The target is a winged helix-turn-helix transcriptional regulator from Pseudomonadota: MKAIAHPLRLKILCVLGEDQVSVQEIVEAVGTSQSNISQHLAILRDKGILSARKDANRVFYRVSDRRTLRLILLMREVFCGIPAPT

The starting binder was a 125-residue nanobody: QVQLVESGGGLVQAGGSLRLSCAASGRYSSLKNAGWFRQAPGKEREFVAAIRLRIGSTYYADSVKGRFTISRDNAKNTVYLQMNSLKPEDTAVYYCAAAESSDSYGDRLEDYDYWGQGTQVTVSS

Computed backbone of the complex, before any changes:
Amino acid sequence: MKAIAHPLRLKILCVLGEDQVSVQEIVEAVGTSQSNISQHLAILRDKGILSARKDANRVFYRVSDRRTLRLILLMREVFCGIPAPT
Amino acid sequence: QVQLVESGGGLVQAGGSLRLSCAASGRYSSLKNAGWFRQAPGKEREFVAAIRLRIGSTYYADSVKGRFTISRDNAKNTVYLQMNSLKPEDTAVYYCAAAESSDSYGDRLEDYDYWGQGTQVTVSS
């Protein structure tokens, strides 16, 4: 749980959900630098929370820790929020 | 399962705009990716645009970047393609596609499980 207590890592987990999402898509969705995103992705992968898959010139991440995935899915409306309409 | 129906095609002069709609019926909640493809006479069906239905991230063919915008309204089970600055080269049958998998960006034909019947877009010079 400590690894996901960081606000930016929580946003990354919400973007991933139960899907496979590329680094570029995560950067665009979270709205911070790619180097900052990559640093947090590395932390989450080293903790065994995420796994990566390379497809051609792109890297896709997914939540691989089942406990973390259940938590995200159970609490996604409260925890991840629905973006305000514009 | 899922049925896709396109609408909004027609005849338009070069420089004009059209908005295509793709209404999905059936199990929309099972869909993760949607996209638009097009096929001109005598050519292979080619990728135009794709969208991740949950997070809204988009991907475009180079030939349409800056001119076309894919979007979705999950409350209405509908995907859109806004086409601006149309050129005669954009003349084609446009197909909506949808997939239950998130394994790719959705820029290839084999990435999709469901297809619409197509709607004709004709751009006159």

Residues are numbered sequentially along each chain, without an antibody numbering scheme. The site ran from the end of a target helix (C14 to L16), through a loop carrying D19, Q20 and S22, to E25 on the next helix, and took in the strand residues R53, R58 and F60. The nanobody met the helices mainly with CDR2 and the strands mainly with CDR3, while all three CDRs reached the loop.

All structures and outcomes here were computed, and none was confirmed by experiment. Each round made one change to the parent sequence, meaning the best design up to that point.

Round 1 made the change Y105->N in CDR3. The tyrosine had hydrogen-bonded to target S22 and rested against S22, E25, R58 and F60. The mutant was predicted to bind far less avidly than the parent sequence, and it could not be placed reliably on the target. Asparagine was probably too small and polar to cover this patch.

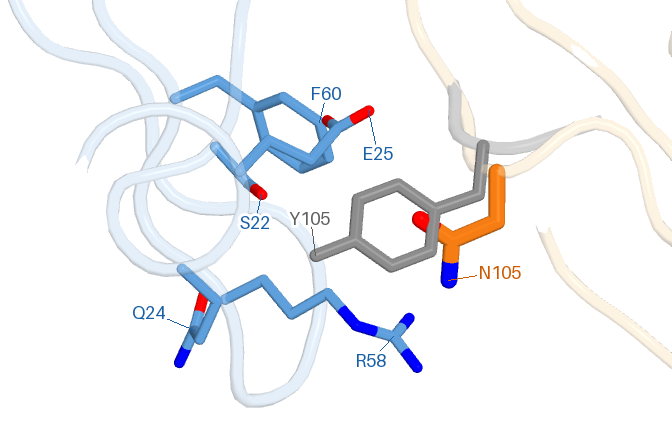
Y105->N, with the old side chain in gray, the new one in orange, and target S22, Q24, E25, R58 and F60 in blue. Only one of the repeated predictions is pictured each time, with dashes for its possible hydrogen bonds; the text goes by what most predictions agree on, which may be fewer bonds.

Round 2 tried D107->M, at a CDR3 aspartate that only grazed target R58. The predicted outcome for binding was a decline, with no dependable binding geometry. A negative charge near that arginine may have helped even without close contact.

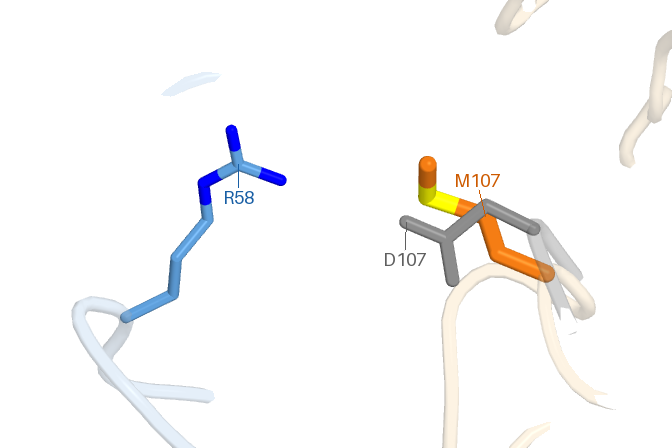
D107->M beside target R58.

Round 3 brought R54->L to CDR2. The arginine had hydrogen-bonded to the backbone of target C14, V15 and L16 and formed a salt bridge with D19. Modelled binding came out far looser, and the nanobody's position became uncertain. The end of a helix exposes carbonyl oxygens that suit a positive hydrogen-bond donor, a role leucine presumably could not fill.

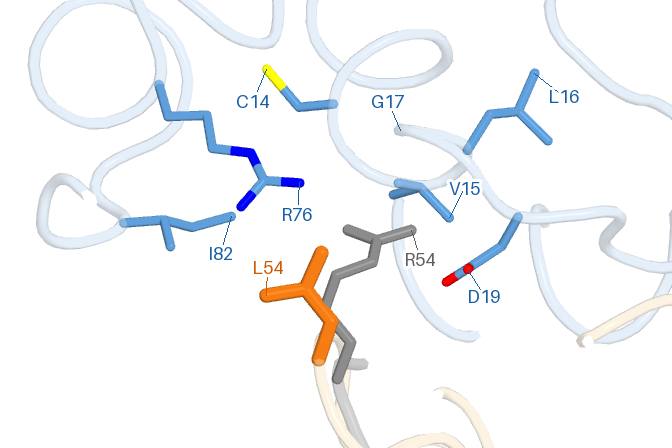
R54->L near target C14, V15, L16 and D19.

In round 4, S102->N replaced a CDR3 serine that lay against target D19 and hydrogen-bonded to the backbone of Q20. The variant was predicted to bind worse. No clear arrangement emerged, but a longer side chain might have struggled to fit so close to the target backbone.

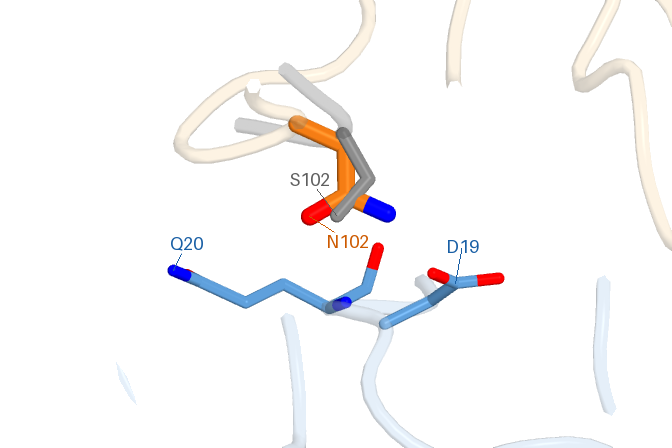
S102->N beside target D19 and Q20.

Round 5 tested R52->K in CDR2. This arginine had leaned on target E25, formed a salt bridge with it and hydrogen-bonded to the backbone of Q20. With lysine, binding was expected to be poorer, and the complex was ill defined. Since the charge was preserved, arginine's reach and multiple hydrogen-bond donors seemed to matter.

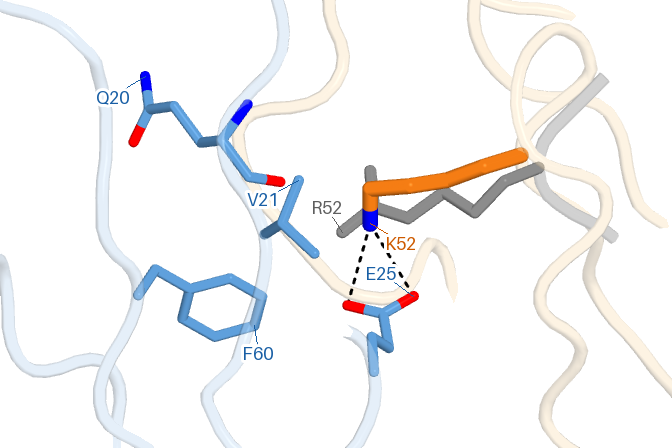
R52->K with target Q20, V21, E25 and F60.

Round 6 introduced S104->F where a CDR3 serine had brushed target F60. The mutant was predicted to bind less avidly than the parent sequence. The ring made only glancing contact with target D55 and F60, and binder Y105 lost its hydrogen bond to target S22. The added bulk may have nudged CDR3 without gaining useful packing.

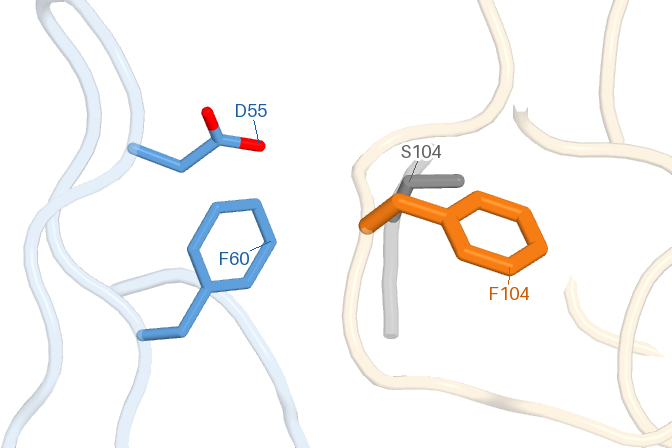
S104->F near target D55 and F60.

Round 7 made R52->F, replacing the arginine that linked target E25 and the Q20 backbone. The computed outcome was a steep decline, with no trustworthy placement. Phenylalanine offers neither charge nor side-chain hydrogen bonds, which could explain why it cost more than lysine had.

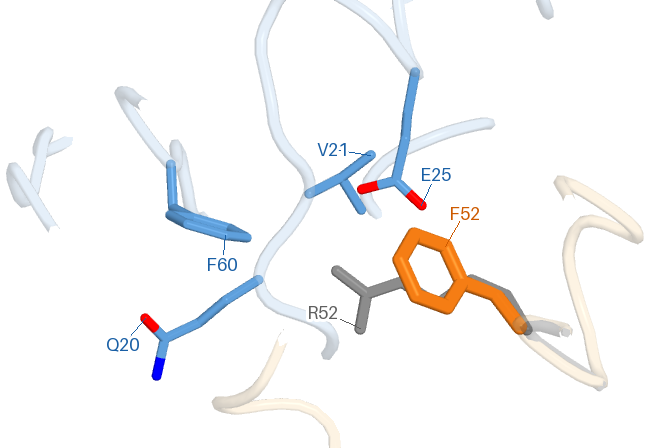
R52->F, with the variant laid onto the earlier design's pose, beside target Q20, V21, E25 and F60.

Round 8 tried Y59->T in CDR2, where the tyrosine lay along target R58 and hydrogen-bonded to it. Predicted binding was on par with the parent sequence, which stayed as it was. Threonine made no consistent contact with the target, suggesting that the tyrosine's interactions had contributed little.

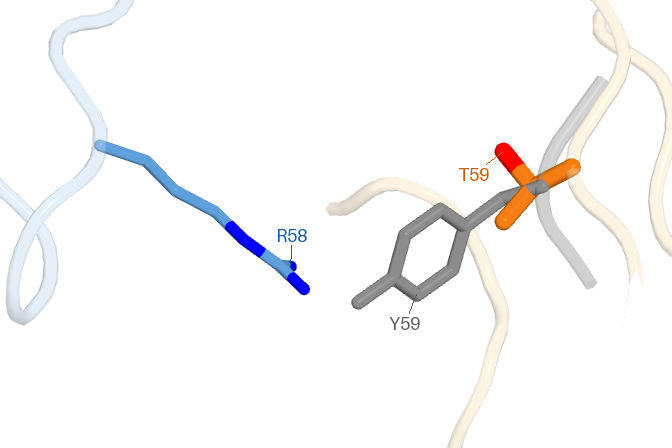
Y59->T beside target R58.

In round 9, S102->P changed the serine that touched target D19 and bonded to the Q20 backbone. The variant was predicted to bind far worse and found no convincing fit. Proline lacks the hydroxyl and constrains the backbone, and either effect could have upset this part of CDR3.

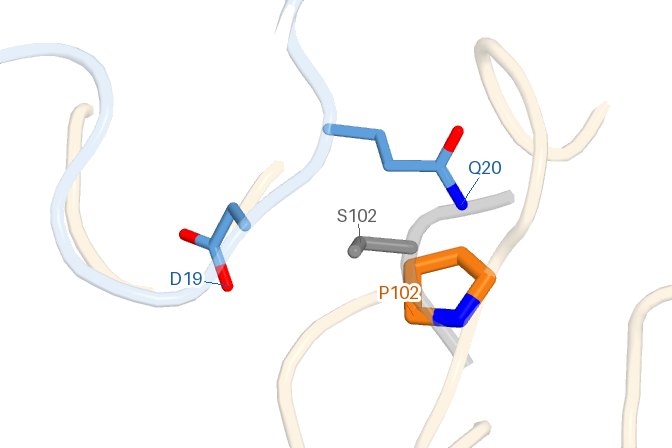
S102->P with target D19 and Q20.

Round 10 tested Y105->L, at the tyrosine that hydrogen-bonded to target S22 and covered E25, R58 and F60. Binding was expected to be better, and this variant became the parent sequence. Leucine gave up S22 but still nestled against the other three. Together with the asparagine result, this suggested that the position needed nonpolar bulk against the target's F60 ring and the carbon stems of E25 and R58, while the hydrogen bond was dispensable.

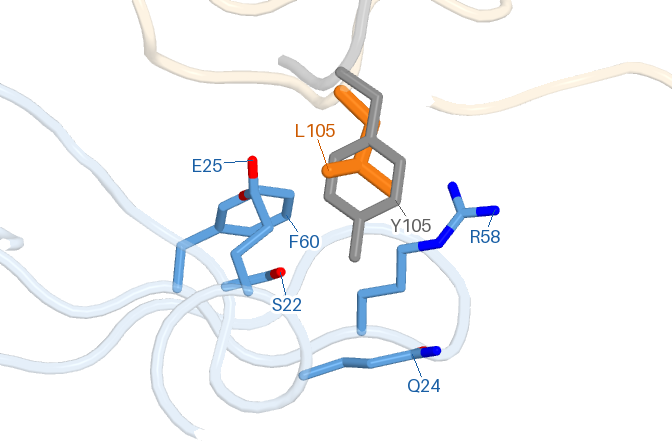
Y105->L among target S22, Q24, E25, R58 and F60.

Round 11 added S102->L to the new parent sequence, whose serine still met target D19 and the Q20 backbone. The mutant was predicted to bind far less avidly, and its position on the target was unresolved. Leucine probably crowded a tight, polar spot while offering no side-chain hydrogen bond.

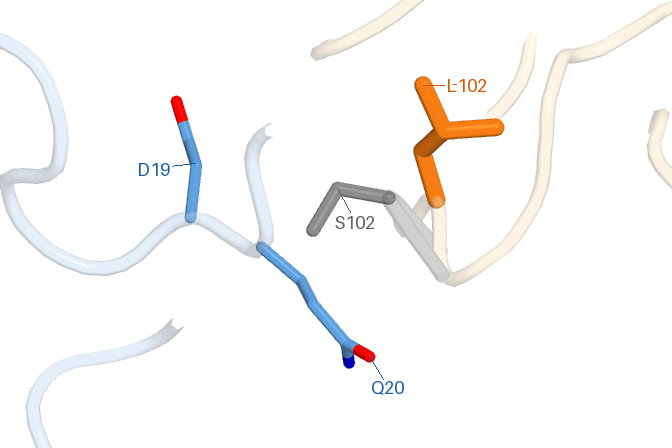
S102->L next to target D19 and Q20.

Round 12 made S104->G, at a serine now in faint contact with target R53, D55 and F60. The predicted outcome was a decline, although glycine still skimmed R53 and F60. The contacts did not explain the loss. With phenylalanine also disfavored, serine may have helped maintain the shape of CDR3.

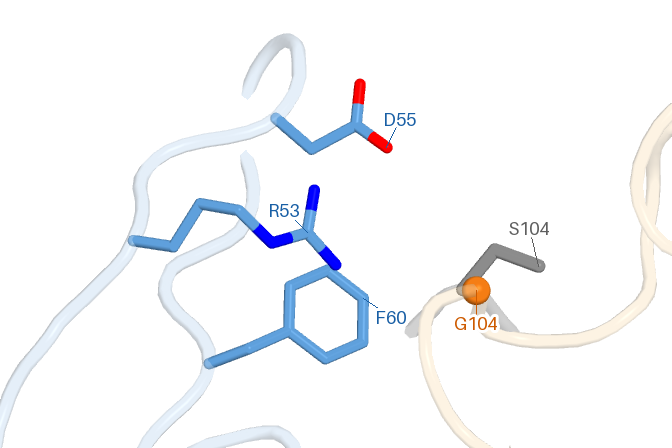
S104->G near target R53, D55 and F60.

Round 13 tried R54->M, replacing the arginine that bonded to the target's C14 to L16 backbone and paired with D19. Modelled binding was far looser, with no reliable docking arrangement. Methionine is long and flexible yet fared as leucine had, pointing to arginine's charged tip as the important feature.

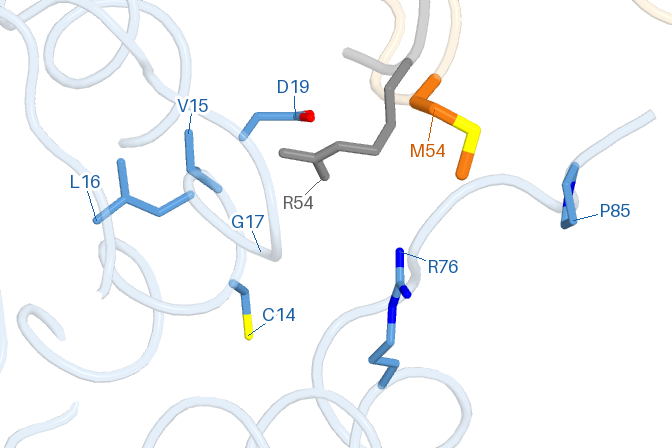
R54->M with target C14, V15, L16 and D19.

In round 14, S57->R altered a CDR2 serine that sat against target E25 and hydrogen-bonded to it. The variant was predicted to bind far worse and could not be positioned with confidence. Despite its complementary charge, arginine may have lacked room, particularly with binder R52 already engaging the same glutamate.

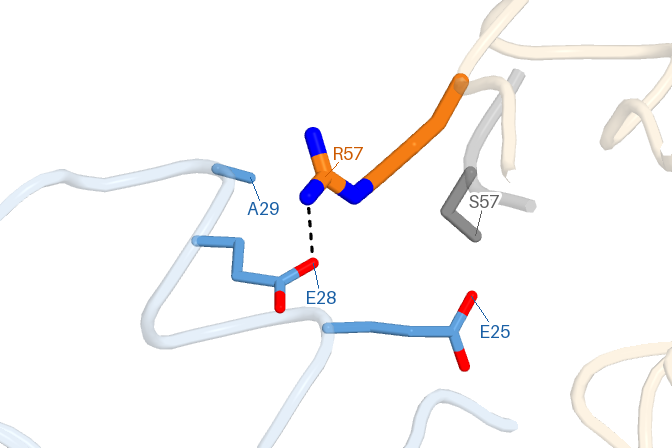
S57->R near target E25, E28 and A29.

Round 15 tested D103->R in CDR3. In the parent sequence, this aspartate used its backbone to hydrogen-bond to target R53. Binding was expected to be better, and the change was carried forward alongside L105. Arginine kept the backbone bond and added packing against target Q20 and R53. That put two positive charges close together, but the extra contact apparently outweighed the repulsion.

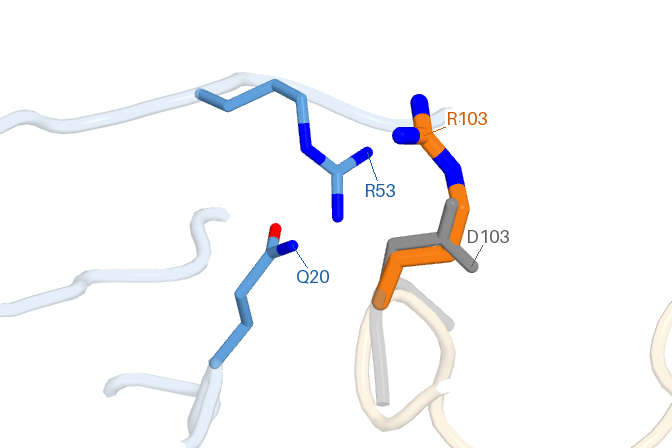
D103->R beside target Q20 and R53.

Round 16 introduced Y28->F in CDR1, where the tyrosine had only just reached target T86. The mutant was predicted to bind much as the parent sequence did, and it was not kept. Phenylalanine had no lasting target contact, so the hydroxyl seemed to matter little at this edge of the site.

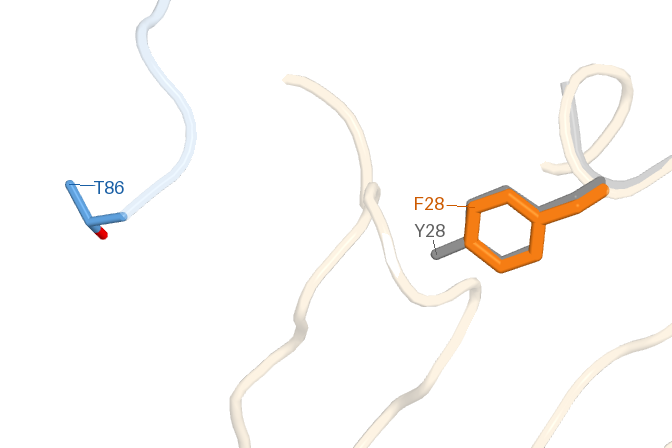
Y28->F near target T86.

Round 17 made S57->Y, at the serine hydrogen-bonded to target E25. The computed outcome was a large decline. Tyrosine pressed against target E25 and E28 but did not retain the hydrogen bond. As with arginine, a big side chain appeared to be a poor substitute for a short, well-placed hydroxyl.

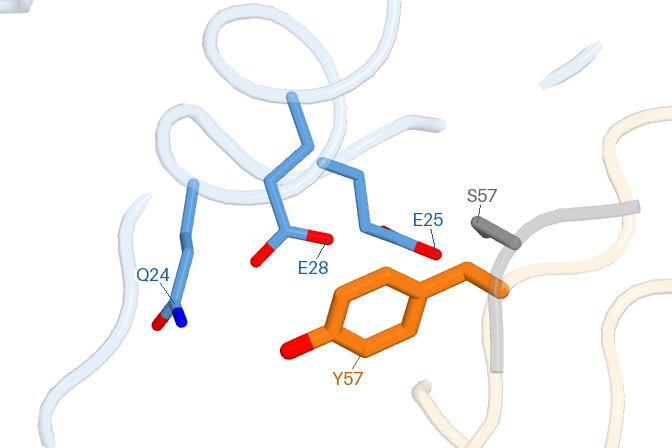
S57->Y with target Q24, E25 and E28.

Round 18 tried D107->P, at an aspartate that now formed a salt bridge with target R58. Predicted binding was looser. Proline hardly reached R58, and that target residue also lost its hydrogen bond with binder Y59 and its packing with binder L105. New contacts, including a hydrogen bond from binder S104 to target D55, apparently did not compensate. As with methionine, losing the negative charge was a plausible cause.

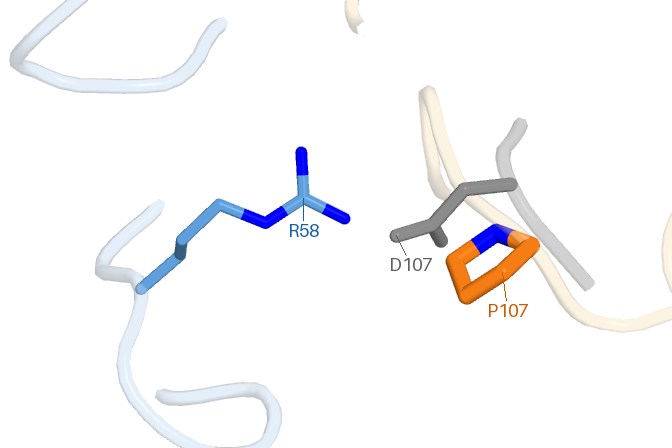
D107->P beside target R58.

In round 19, S102->D replaced the serine that rested on target D19 and bonded to the Q20 backbone. The variant was predicted to bind far worse. Aspartate kept those contacts and gained others with Q20, while binder I55 settled against target V21. However, it also put a negative charge beside target D19. Repulsion probably added to the difficulty of fitting anything larger than serine here.

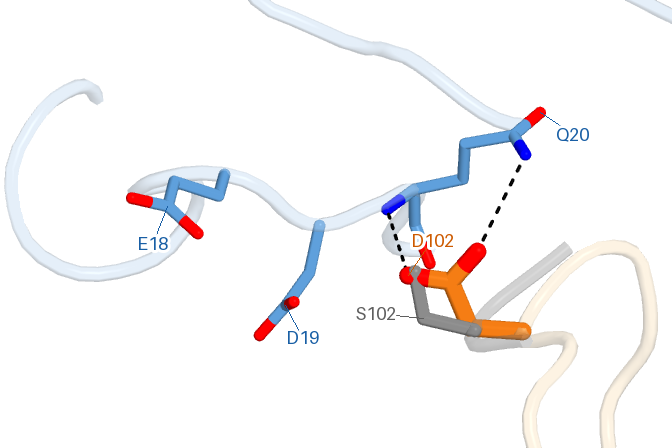
S102->D with target E18, D19 and Q20.

The best design overall carried Y105->L and D103->R: QVQLVESGGGLVQAGGSLRLSCAASGRYSSLKNAGWFRQAPGKEREFVAAIRLRIGSTYYADSVKGRFTISRDNAKNTVYLQMNSLKPEDTAVYYCAAAESSRSLGDRLEDYDYWGQGTQVTVSS

It was predicted to bind far better than the starting nanobody, with moderate confidence in the modelled interface.

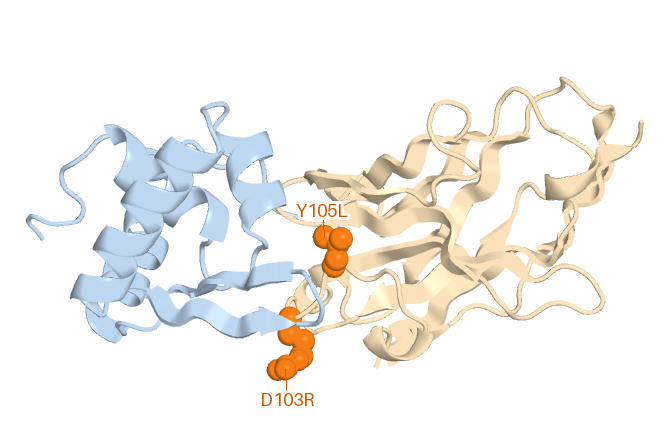
The whole final complex, with the target in pale blue, the binder in pale orange and the side chains that differ from the start as orange spheres.

For this target, the predictions favor arginines at binder positions 52 and 54. The first joins target E25 to the Q20 backbone, and the second caps the target helix ending at L16 while pairing with D19. Nonpolar replacements were very costly at both, and even lysine fell short at 52. Binder positions 57 and 102 favor serine, whose small size seems to suit close hydrogen bonding. Larger residues are best avoided at both, as are proline and negative charge at 102.

Facing the target's strands, the predictions favor a nonpolar side chain such as leucine at binder position 105, the long reach of arginine at 103, serine at 104, and aspartate at 107 opposite target R58. Binder K32 and R108 formed modelled salt bridges with target D19 and D55, respectively, but neither was varied. Binder positions 28 and 59 each tolerated the one change tried, so they appear less demanding than the arginine anchors, the close-fitting serines and the nonpolar contact over target F60.